Scientist: The target is a peptidase M15A C-terminal domain-containing protein: MAEKSTRLNDLPVAEHFRLREFECPCCHCVRLCPLLVELLEAVRAQWGKPVVISSGYRCPSHNKRVKGAARSLHLEGRAADVLVPFNEQPAVEVFARRAGFTQVIPYGRRNFMHLGIA

The starting nanobody, numbered sequentially along its chain, is: EVQLVESGGGVVQPGGSLRLSCAASGFTLSKYNGYWYRQAAGIERELIASINSKGVINYVDSVKGRFTISRDNSENTMYLQMNSLRAEDTGLYYCATALDRGRRFRIVWGQGTLVTVSS

Structure prediction before any mutation:
Amino acid sequence: MAEKSTRLNDLPVAEHFRLREFECPCCHCVRLCPLLVELLEAVRAQWGKPVVISSGYRCPSHNKRVKGAARSLHLEGRAADVLVPFNEQPAVEVFARRAGFTQVIPYGRRNFMHLGIA
Amino acid sequence: EVQLVESGGGVVQPGGSLRLSCAASGFTLSKYNGYWYRQAAGIERELIASINSKGVINYVDSVKGRFTISRDNSENTMYLQMNSLRAEDTGLYYCATALDRGRRFRIVWGQGTLVTVSS
């Protein structure tokens, strides 16, 4: 039902982010904590580069399919996986922790980091 | 006081091995993401290996298969085992971690340990 139109998620939620960047890819539903977006903007400002979301909200079935943790912050719209080249991950870790992220997990050669608010 | 101290550098012939140590004090190393960098003369520091707080390990392609990062939690020490060393591996080697220091997070560095690979 709520997935029927992807145009519903094509809304700005901050200066540099639109709601659909955070939607679950399987059902197009979205949950998004406003603080998550605020912290991502702060990371963008410090890094000086676009922050590309590779995974935002995950619905329960999608989270299980990708073998996500049962209590993943992605299920609550409080985490985002963001694309970060391996060589930049330590710097982005600093920016993310300064912004207020409480989970900051670099994934090295997979070129992404998990940023979450517990 | 938060401190990282590298040791184990030296002069070695091509094909040789060295083990670098990064001893941490003032914090529990295994709770943080750990990084090894190297810096050749005239070049910016290069991140070459990492071990995150979950124990996931990564390397740049140029060292993968030759270098091994590990951590000994009982000694609060991170290691870099360097095998099959090449002249291009010559440089200063630093360990690093992101910590809250002085009420803001920053990268904390050791002073570096010199590795020279020459015949």

Colleague: All structures and binding effects here are computed, and would need experiments to confirm them.

Scientist: The first round is N58F, in the binder's CDR2. Does it gain or lose predicted affinity?

Colleague: It loses a great deal. Asn58 rests against the target's Phe86 and Gly108 and hydrogen-bonds to the backbone of Arg109. A phenylalanine side chain cannot make that bond, which may contribute, but the variant has no reliable pose to examine.

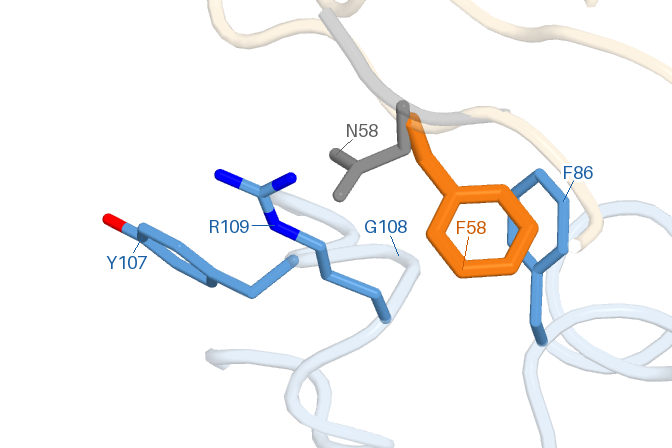
N58F overlaid on the parent pose, with the old side chain gray, the new one orange, and target Phe86, Tyr107, Gly108 and Arg109 blue. Each close-up shows one of several predicted models, with close polar atoms joined by dashes; the text counts only contacts that most of the models share.

Scientist: Compared with the parent sequence, our best so far, does N52F in CDR2 improve predicted binding?

Colleague: No, it declines sharply. Asn52 touches the target's Pro106 and hydrogen-bonds to its backbone. The variant cannot be placed with confidence, so I can only infer that a small polar group suits this spot better than a bulky ring.

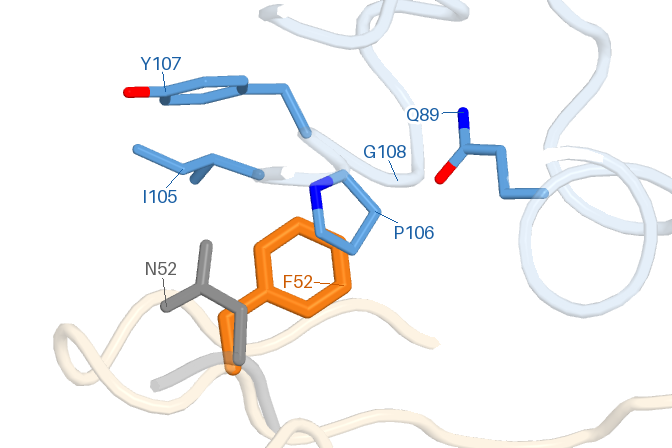
N52F overlaid on the parent pose, near target Ile105, Pro106 and Tyr107.

Scientist: Is F105E, in CDR3, expected to bind more tightly or more loosely than the parent sequence?

Colleague: Much more loosely. The binder's Phe105 lies against target Arg97, while its backbone hydrogen-bonds to Arg98. Glutamate might seem a natural partner for arginines, yet no dependable pose emerges. Arginine also offers a broad surface for packing, which the ring probably uses.

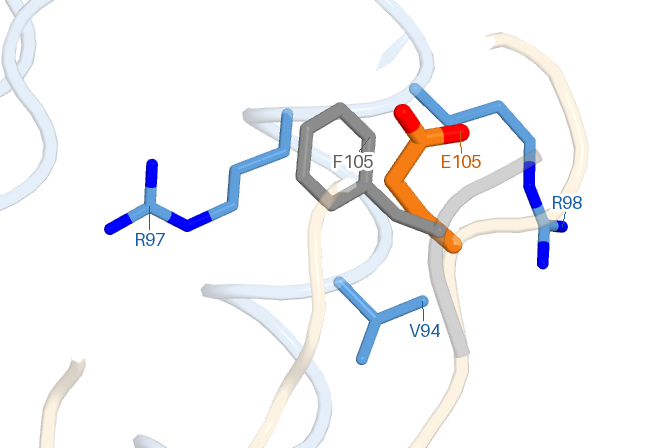
F105E beside target Val94, Arg97 and Arg98.

Scientist: Pick the word for the modelled binding of I107W, also in CDR3: stronger or weaker?

Colleague: Weaker, by a wide margin. Ile107 covers a nonpolar patch on the target's helix, formed by Pro90 and Val94. Tryptophan is hydrophobic too, but may be too large here; its own contacts are uncertain.

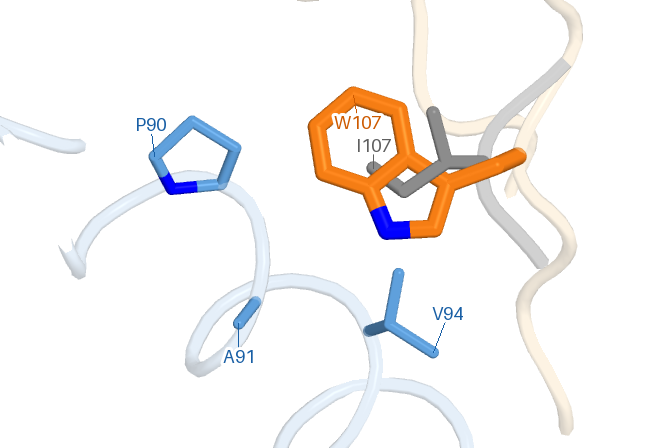
I107W overlaid on the parent pose, near target Pro90, Ala91 and Val94.

Scientist: Tell me whether N33H, in CDR1, gains or loses computed affinity.

Colleague: It loses heavily. Asn33 sits against the target's Glu93 and Pro106, hydrogen-bonding to Glu93 and to the backbone of Val104. Histidine can form hydrogen bonds as well, but gives no trustworthy pose, suggesting that its ring cannot reproduce the amide's geometry.

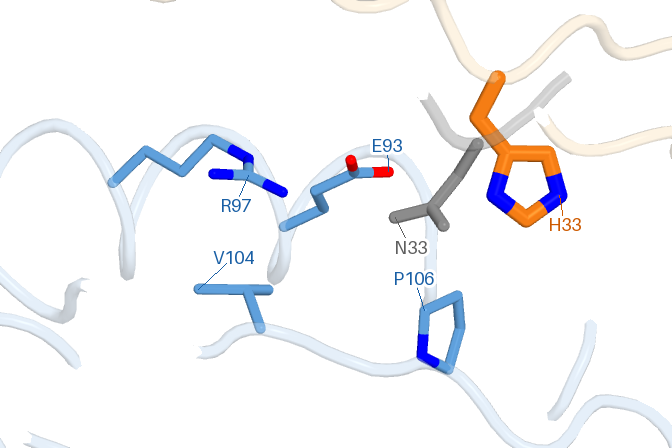
N33H with target Glu93, Arg97, Val104 and Pro106.

Scientist: Does N33R, at the same position, improve predicted binding over the parent sequence?

Colleague: No, it falls steeply. Arginine could in principle pair with target Glu93, but no convincing complex appears. It is probably too long for the place where asparagine links Glu93 to the target's strand.

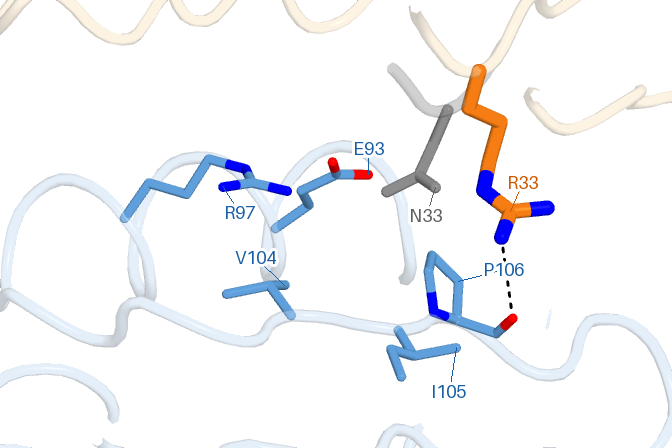
N33R with target Glu93, Arg97, Val104 and Pro106.

Scientist: With Y35V in CDR1, is binding modelled as tighter or looser?

Colleague: Far looser. Tyr35 leans on the target's Pro90 and hydrogen-bonds to Glu93. Valine has neither the reach nor the hydroxyl, so it plausibly gives up both interactions, though its pose is unresolved.

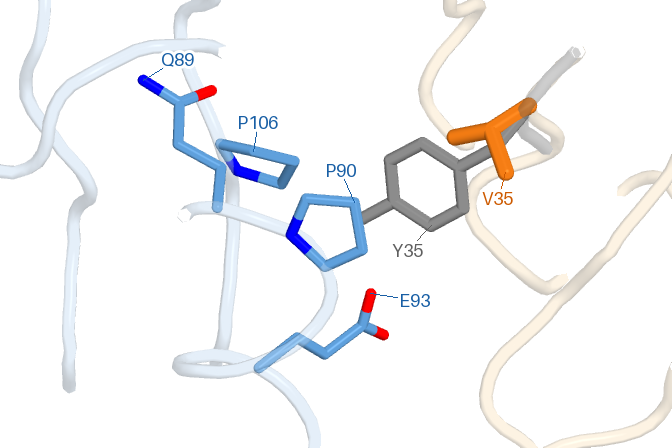
Y35V overlaid on the parent pose, near target Pro90 and Glu93.

Scientist: Back in CDR3, is predicted binding stronger or weaker with F105D?

Colleague: Much weaker. The ring that lay against target Arg97 is gone, and as with glutamate, the binder finds no clear placement. An opposite charge apparently cannot substitute for that packing.

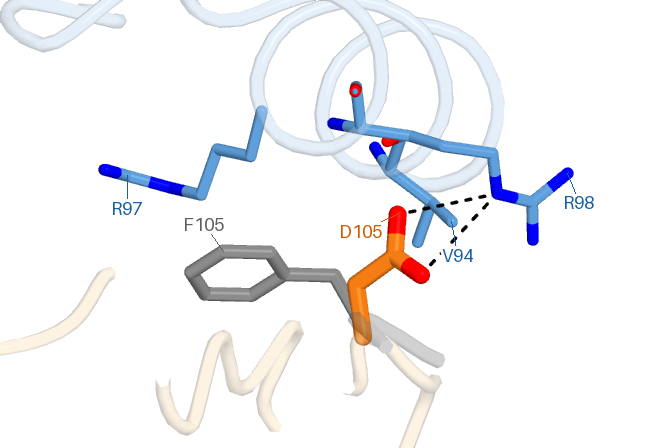
F105D beside target Val94, Arg97 and Arg98.

Scientist: Does the CDR1 replacement N33I gain or lose expected affinity?

Colleague: It loses a lot. Isoleucine is near asparagine in size, but its side chain cannot hydrogen-bond to target Glu93 or the Val104 backbone. There is no firm pose, though the result suggests that filling the space is insufficient.

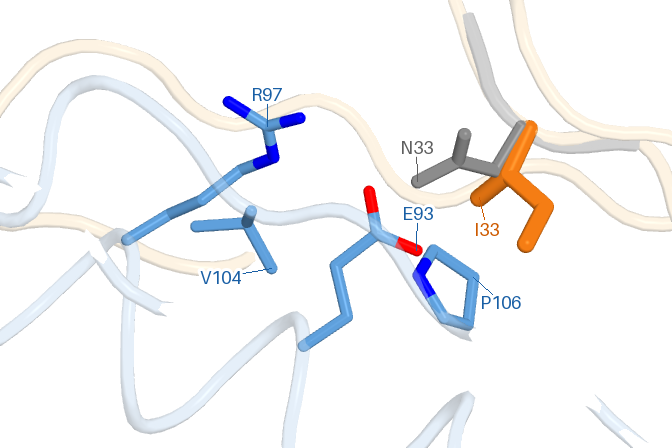
N33I overlaid on the parent pose, near target Glu93, Val104 and Pro106.

Scientist: Against the parent sequence, does S53T in CDR2 improve computed binding?

Colleague: Yes, it improves, and S53T is carried forward. Ser53 has no consistent contact with the target, while Thr53 just grazes the target's Ile105. The added methyl group may supply a little nonpolar contact or steady the loop, but so light a touch does not fully explain the gain.

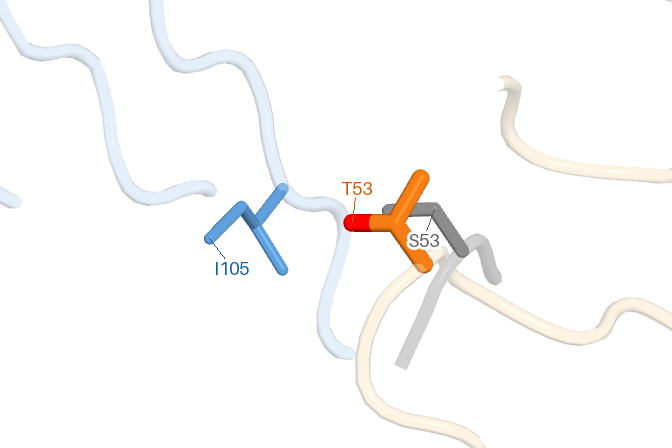
S53T beside target Ile105.

Scientist: With Thr53 in the parent sequence, is N58F predicted to bind more tightly or more loosely?

Colleague: Far more loosely. Phe58 lies against the target's Phe86, Tyr107 and Gly108, but asparagine's bond to the Arg109 backbone is gone. Elsewhere, binder Ser50 leaves target Phe86, binder Tyr59 loses its backbone hydrogen bond to target Arg109, and binder Arg104 comes off target Arg98. Accommodating the ring seems to disturb the wider interface.

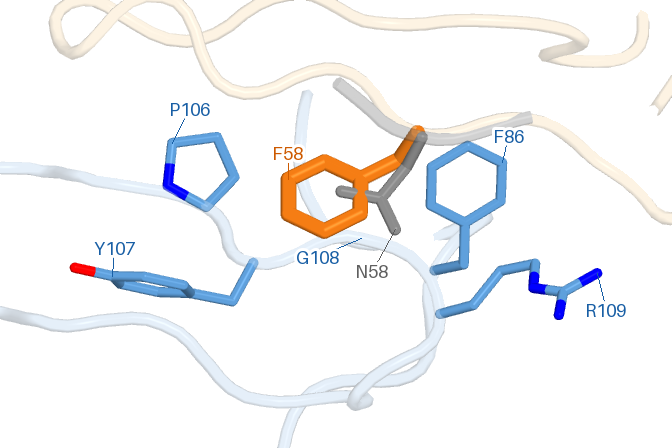
N58F with target Phe86, Tyr107, Gly108 and Arg109.

Scientist: And N33R on this parent sequence: stronger or weaker in the predictions?

Colleague: Much weaker again. The asparagine that bonds to target Glu93 and Val104 is removed, and no credible pose results. Thr53 appears to make this position no more tolerant of a long, charged side chain.

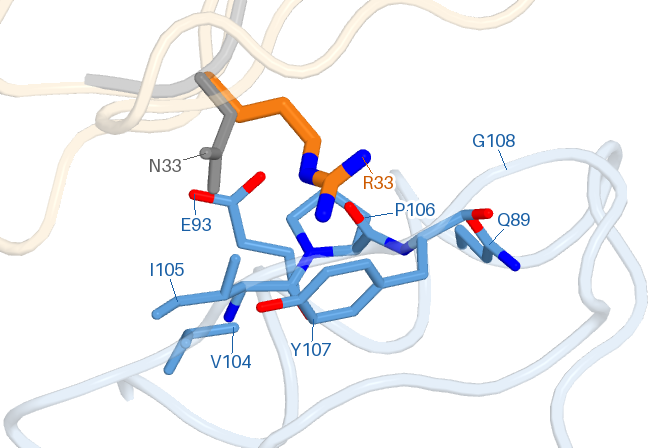
N33R overlaid on the parent pose, near target Glu93, Val104 and Pro106.

Scientist: Tell me whether N33P gains or loses modelled affinity.

Colleague: It loses badly. The binder adopts a different pose, with Pro33 against the target's Leu11 and Pro12 instead of Glu93, Val104 and Pro106. Proline lacks asparagine's hydrogen-bonding groups and restricts the backbone, so the move probably reflects the loss of an anchor.

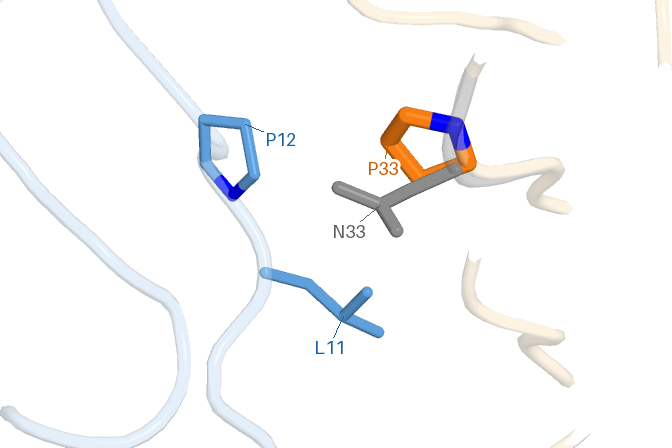
N33P with the old binder overlaid on the new pose, near target Leu11 and Pro12.

Scientist: Does R106F, in CDR3, improve on the parent sequence's predicted binding?

Colleague: No, it declines greatly. Arg106 only brushes the target's Val94 and Arg98, yet phenylalanine there leaves the complex poorly defined. Those contacts do not explain so large a loss; an effect on the loop's shape is one possibility.

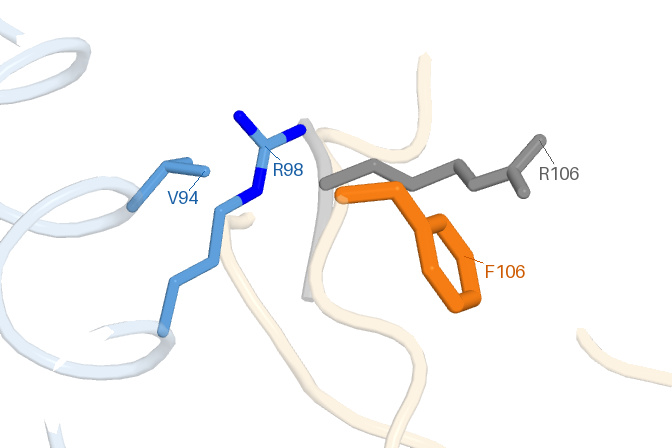
R106F beside target Val94 and Arg98.

Scientist: Next door, is F105P expected to bind more tightly or more loosely?

Colleague: Much more loosely. Pro105 still touches target Arg97, keeps the backbone hydrogen bond to Arg98 and also rests against Arg98. However, the binder's Arg104 loses its packing on that residue. I infer that proline replaces the broad aromatic face poorly and may shift its neighbors.

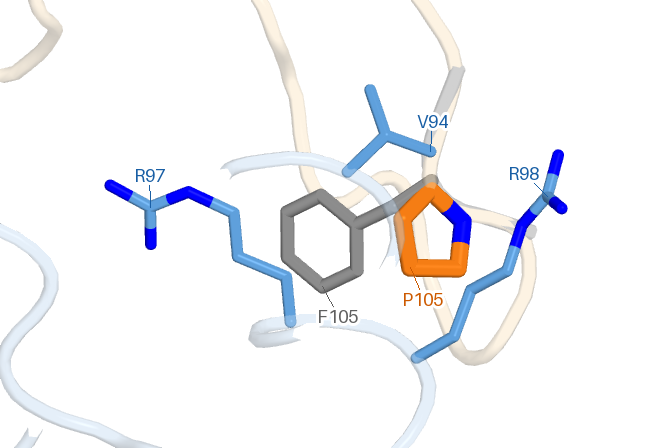
F105P beside target Val94, Arg97 and Arg98.

Scientist: For Y35F in CDR1, is computed binding stronger or weaker?

Colleague: Far weaker. This replacement keeps the ring that meets target Pro90 and removes only the hydroxyl that bonds to Glu93. Even so, no reliable pose remains, which points to that hydrogen bond as important.

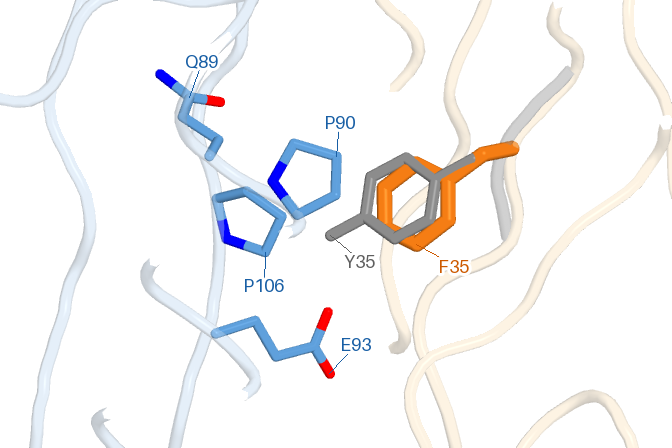
Y35F overlaid on the parent pose, near target Pro90 and Glu93.

Scientist: Does Y59D, in CDR2, gain or lose predicted affinity?

Colleague: It gains, and joins S53T in the parent sequence. Tyr59 hydrogen-bonds to target Arg109 through its own backbone, whereas Asp59 forms a salt bridge with that arginine. The benefit likely comes from giving a positive residue on the target's loop a negative partner.

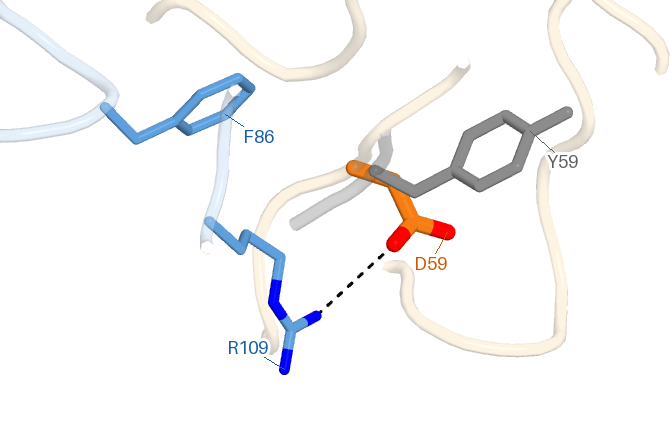
Y59D with target Phe86 and Arg109.

Scientist: Compared with that parent sequence, does Y35R in CDR1 improve modelled binding?

Colleague: No, it drops a long way. Arg35 keeps contact with target Pro90 and exchanges tyrosine's hydrogen bond to Glu93 for a salt bridge, so the contacts alone do not account for the loss. Perhaps confining a flexible, charged side chain costs more than the pairing returns.

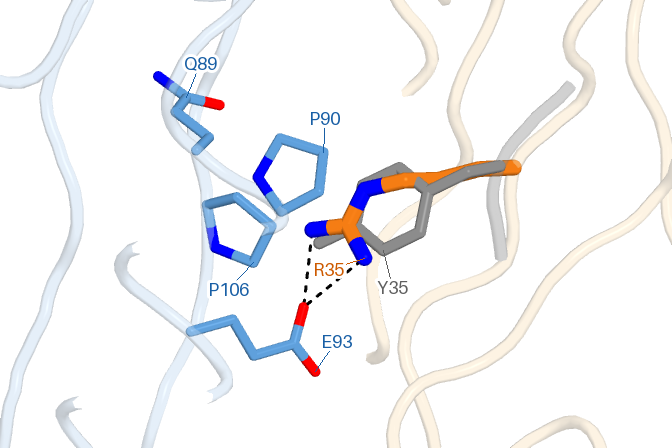
Y35R with target Gln89, Pro90, Glu93 and Pro106.

Scientist: With the binder's Thr53 and Asp59 both present, is N58F predicted to bind more tightly or more loosely?

Colleague: More tightly, and it is kept. Asn58 touches the target's Phe86, Gly108 and Arg109 and bonds to the Arg109 backbone. Phe58 gives up Arg109, retains Phe86 and Gly108, and adds Tyr107 and Arg110. Only Y59D separates this round from the previous N58F round, so the outcome depends on that neighbor. Possibly the added negative charge helps hold the target's loop, making asparagine's bond dispensable.

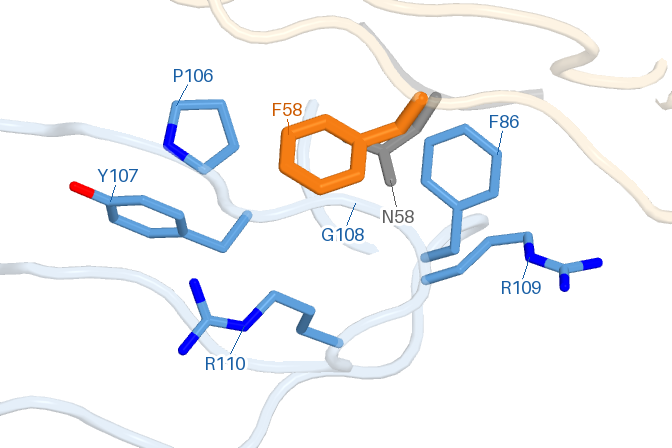
N58F with target Phe86, Tyr107, Gly108, Arg109 and Arg110.

Scientist: Which design comes out best overall?

Colleague: The one carrying S53T, N58F and Y59D, which is predicted to bind far better than the start and has a confidently modelled interface. In that model, the salt bridge to target Arg109 comes from the binder's framework Asp61 rather than Asp59, so the eventual role of Asp59 is uncertain.

Its sequence is: EVQLVESGGGVVQPGGSLRLSCAASGFTLSKYNGYWYRQAAGIERELIASINTKGVIFDVDSVKGRFTISRDNSENTMYLQMNSLRAEDTGLYYCATALDRGRRFRIVWGQGTLVTVSS

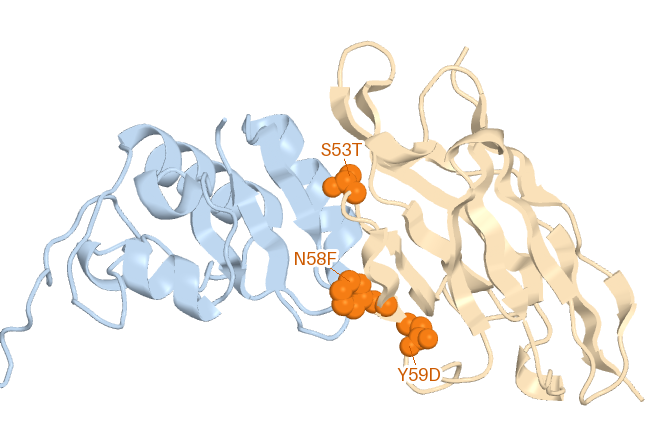
The whole final complex, with the target pale blue, the binder pale orange and the side chains that differ from the start as orange spheres.

Scientist: What does this target want from a binder?

Colleague: The predictions favor precisely shaped, neutral hydrogen-bonding groups around target Glu93 and the nearby strand. Binder Asn33 links Glu93 to the Val104 backbone, binder Tyr35 spans Pro90 and Glu93, and binder Asn52 bonds to the Pro106 backbone. Along the target's helix, they favor an aromatic ring at binder position 105 against Arg97, and a moderately sized hydrophobic residue at 107 against Pro90 and Val94.

The predicted gains all lie in CDR2: threonine at 53, aspartate at 59 and, with that aspartate present, phenylalanine at 58 against the target's loop from Tyr107 to Arg110. That ring also joins the binder's Leu47, Ser50 and Val60 around target Phe86, although those positions are not varied here.

The predictions argue against extra bulk at binder positions 52 and 107, losing the Tyr35 hydroxyl, replacing Asn33, proline at 105 and phenylalanine at 106. They also discourage choosing by charge alone: acids at 105 and arginines at 33 or 35 fare poorly despite opposite charges nearby. Charge pairing is favored at 59, where the original residue meets the target only through its backbone.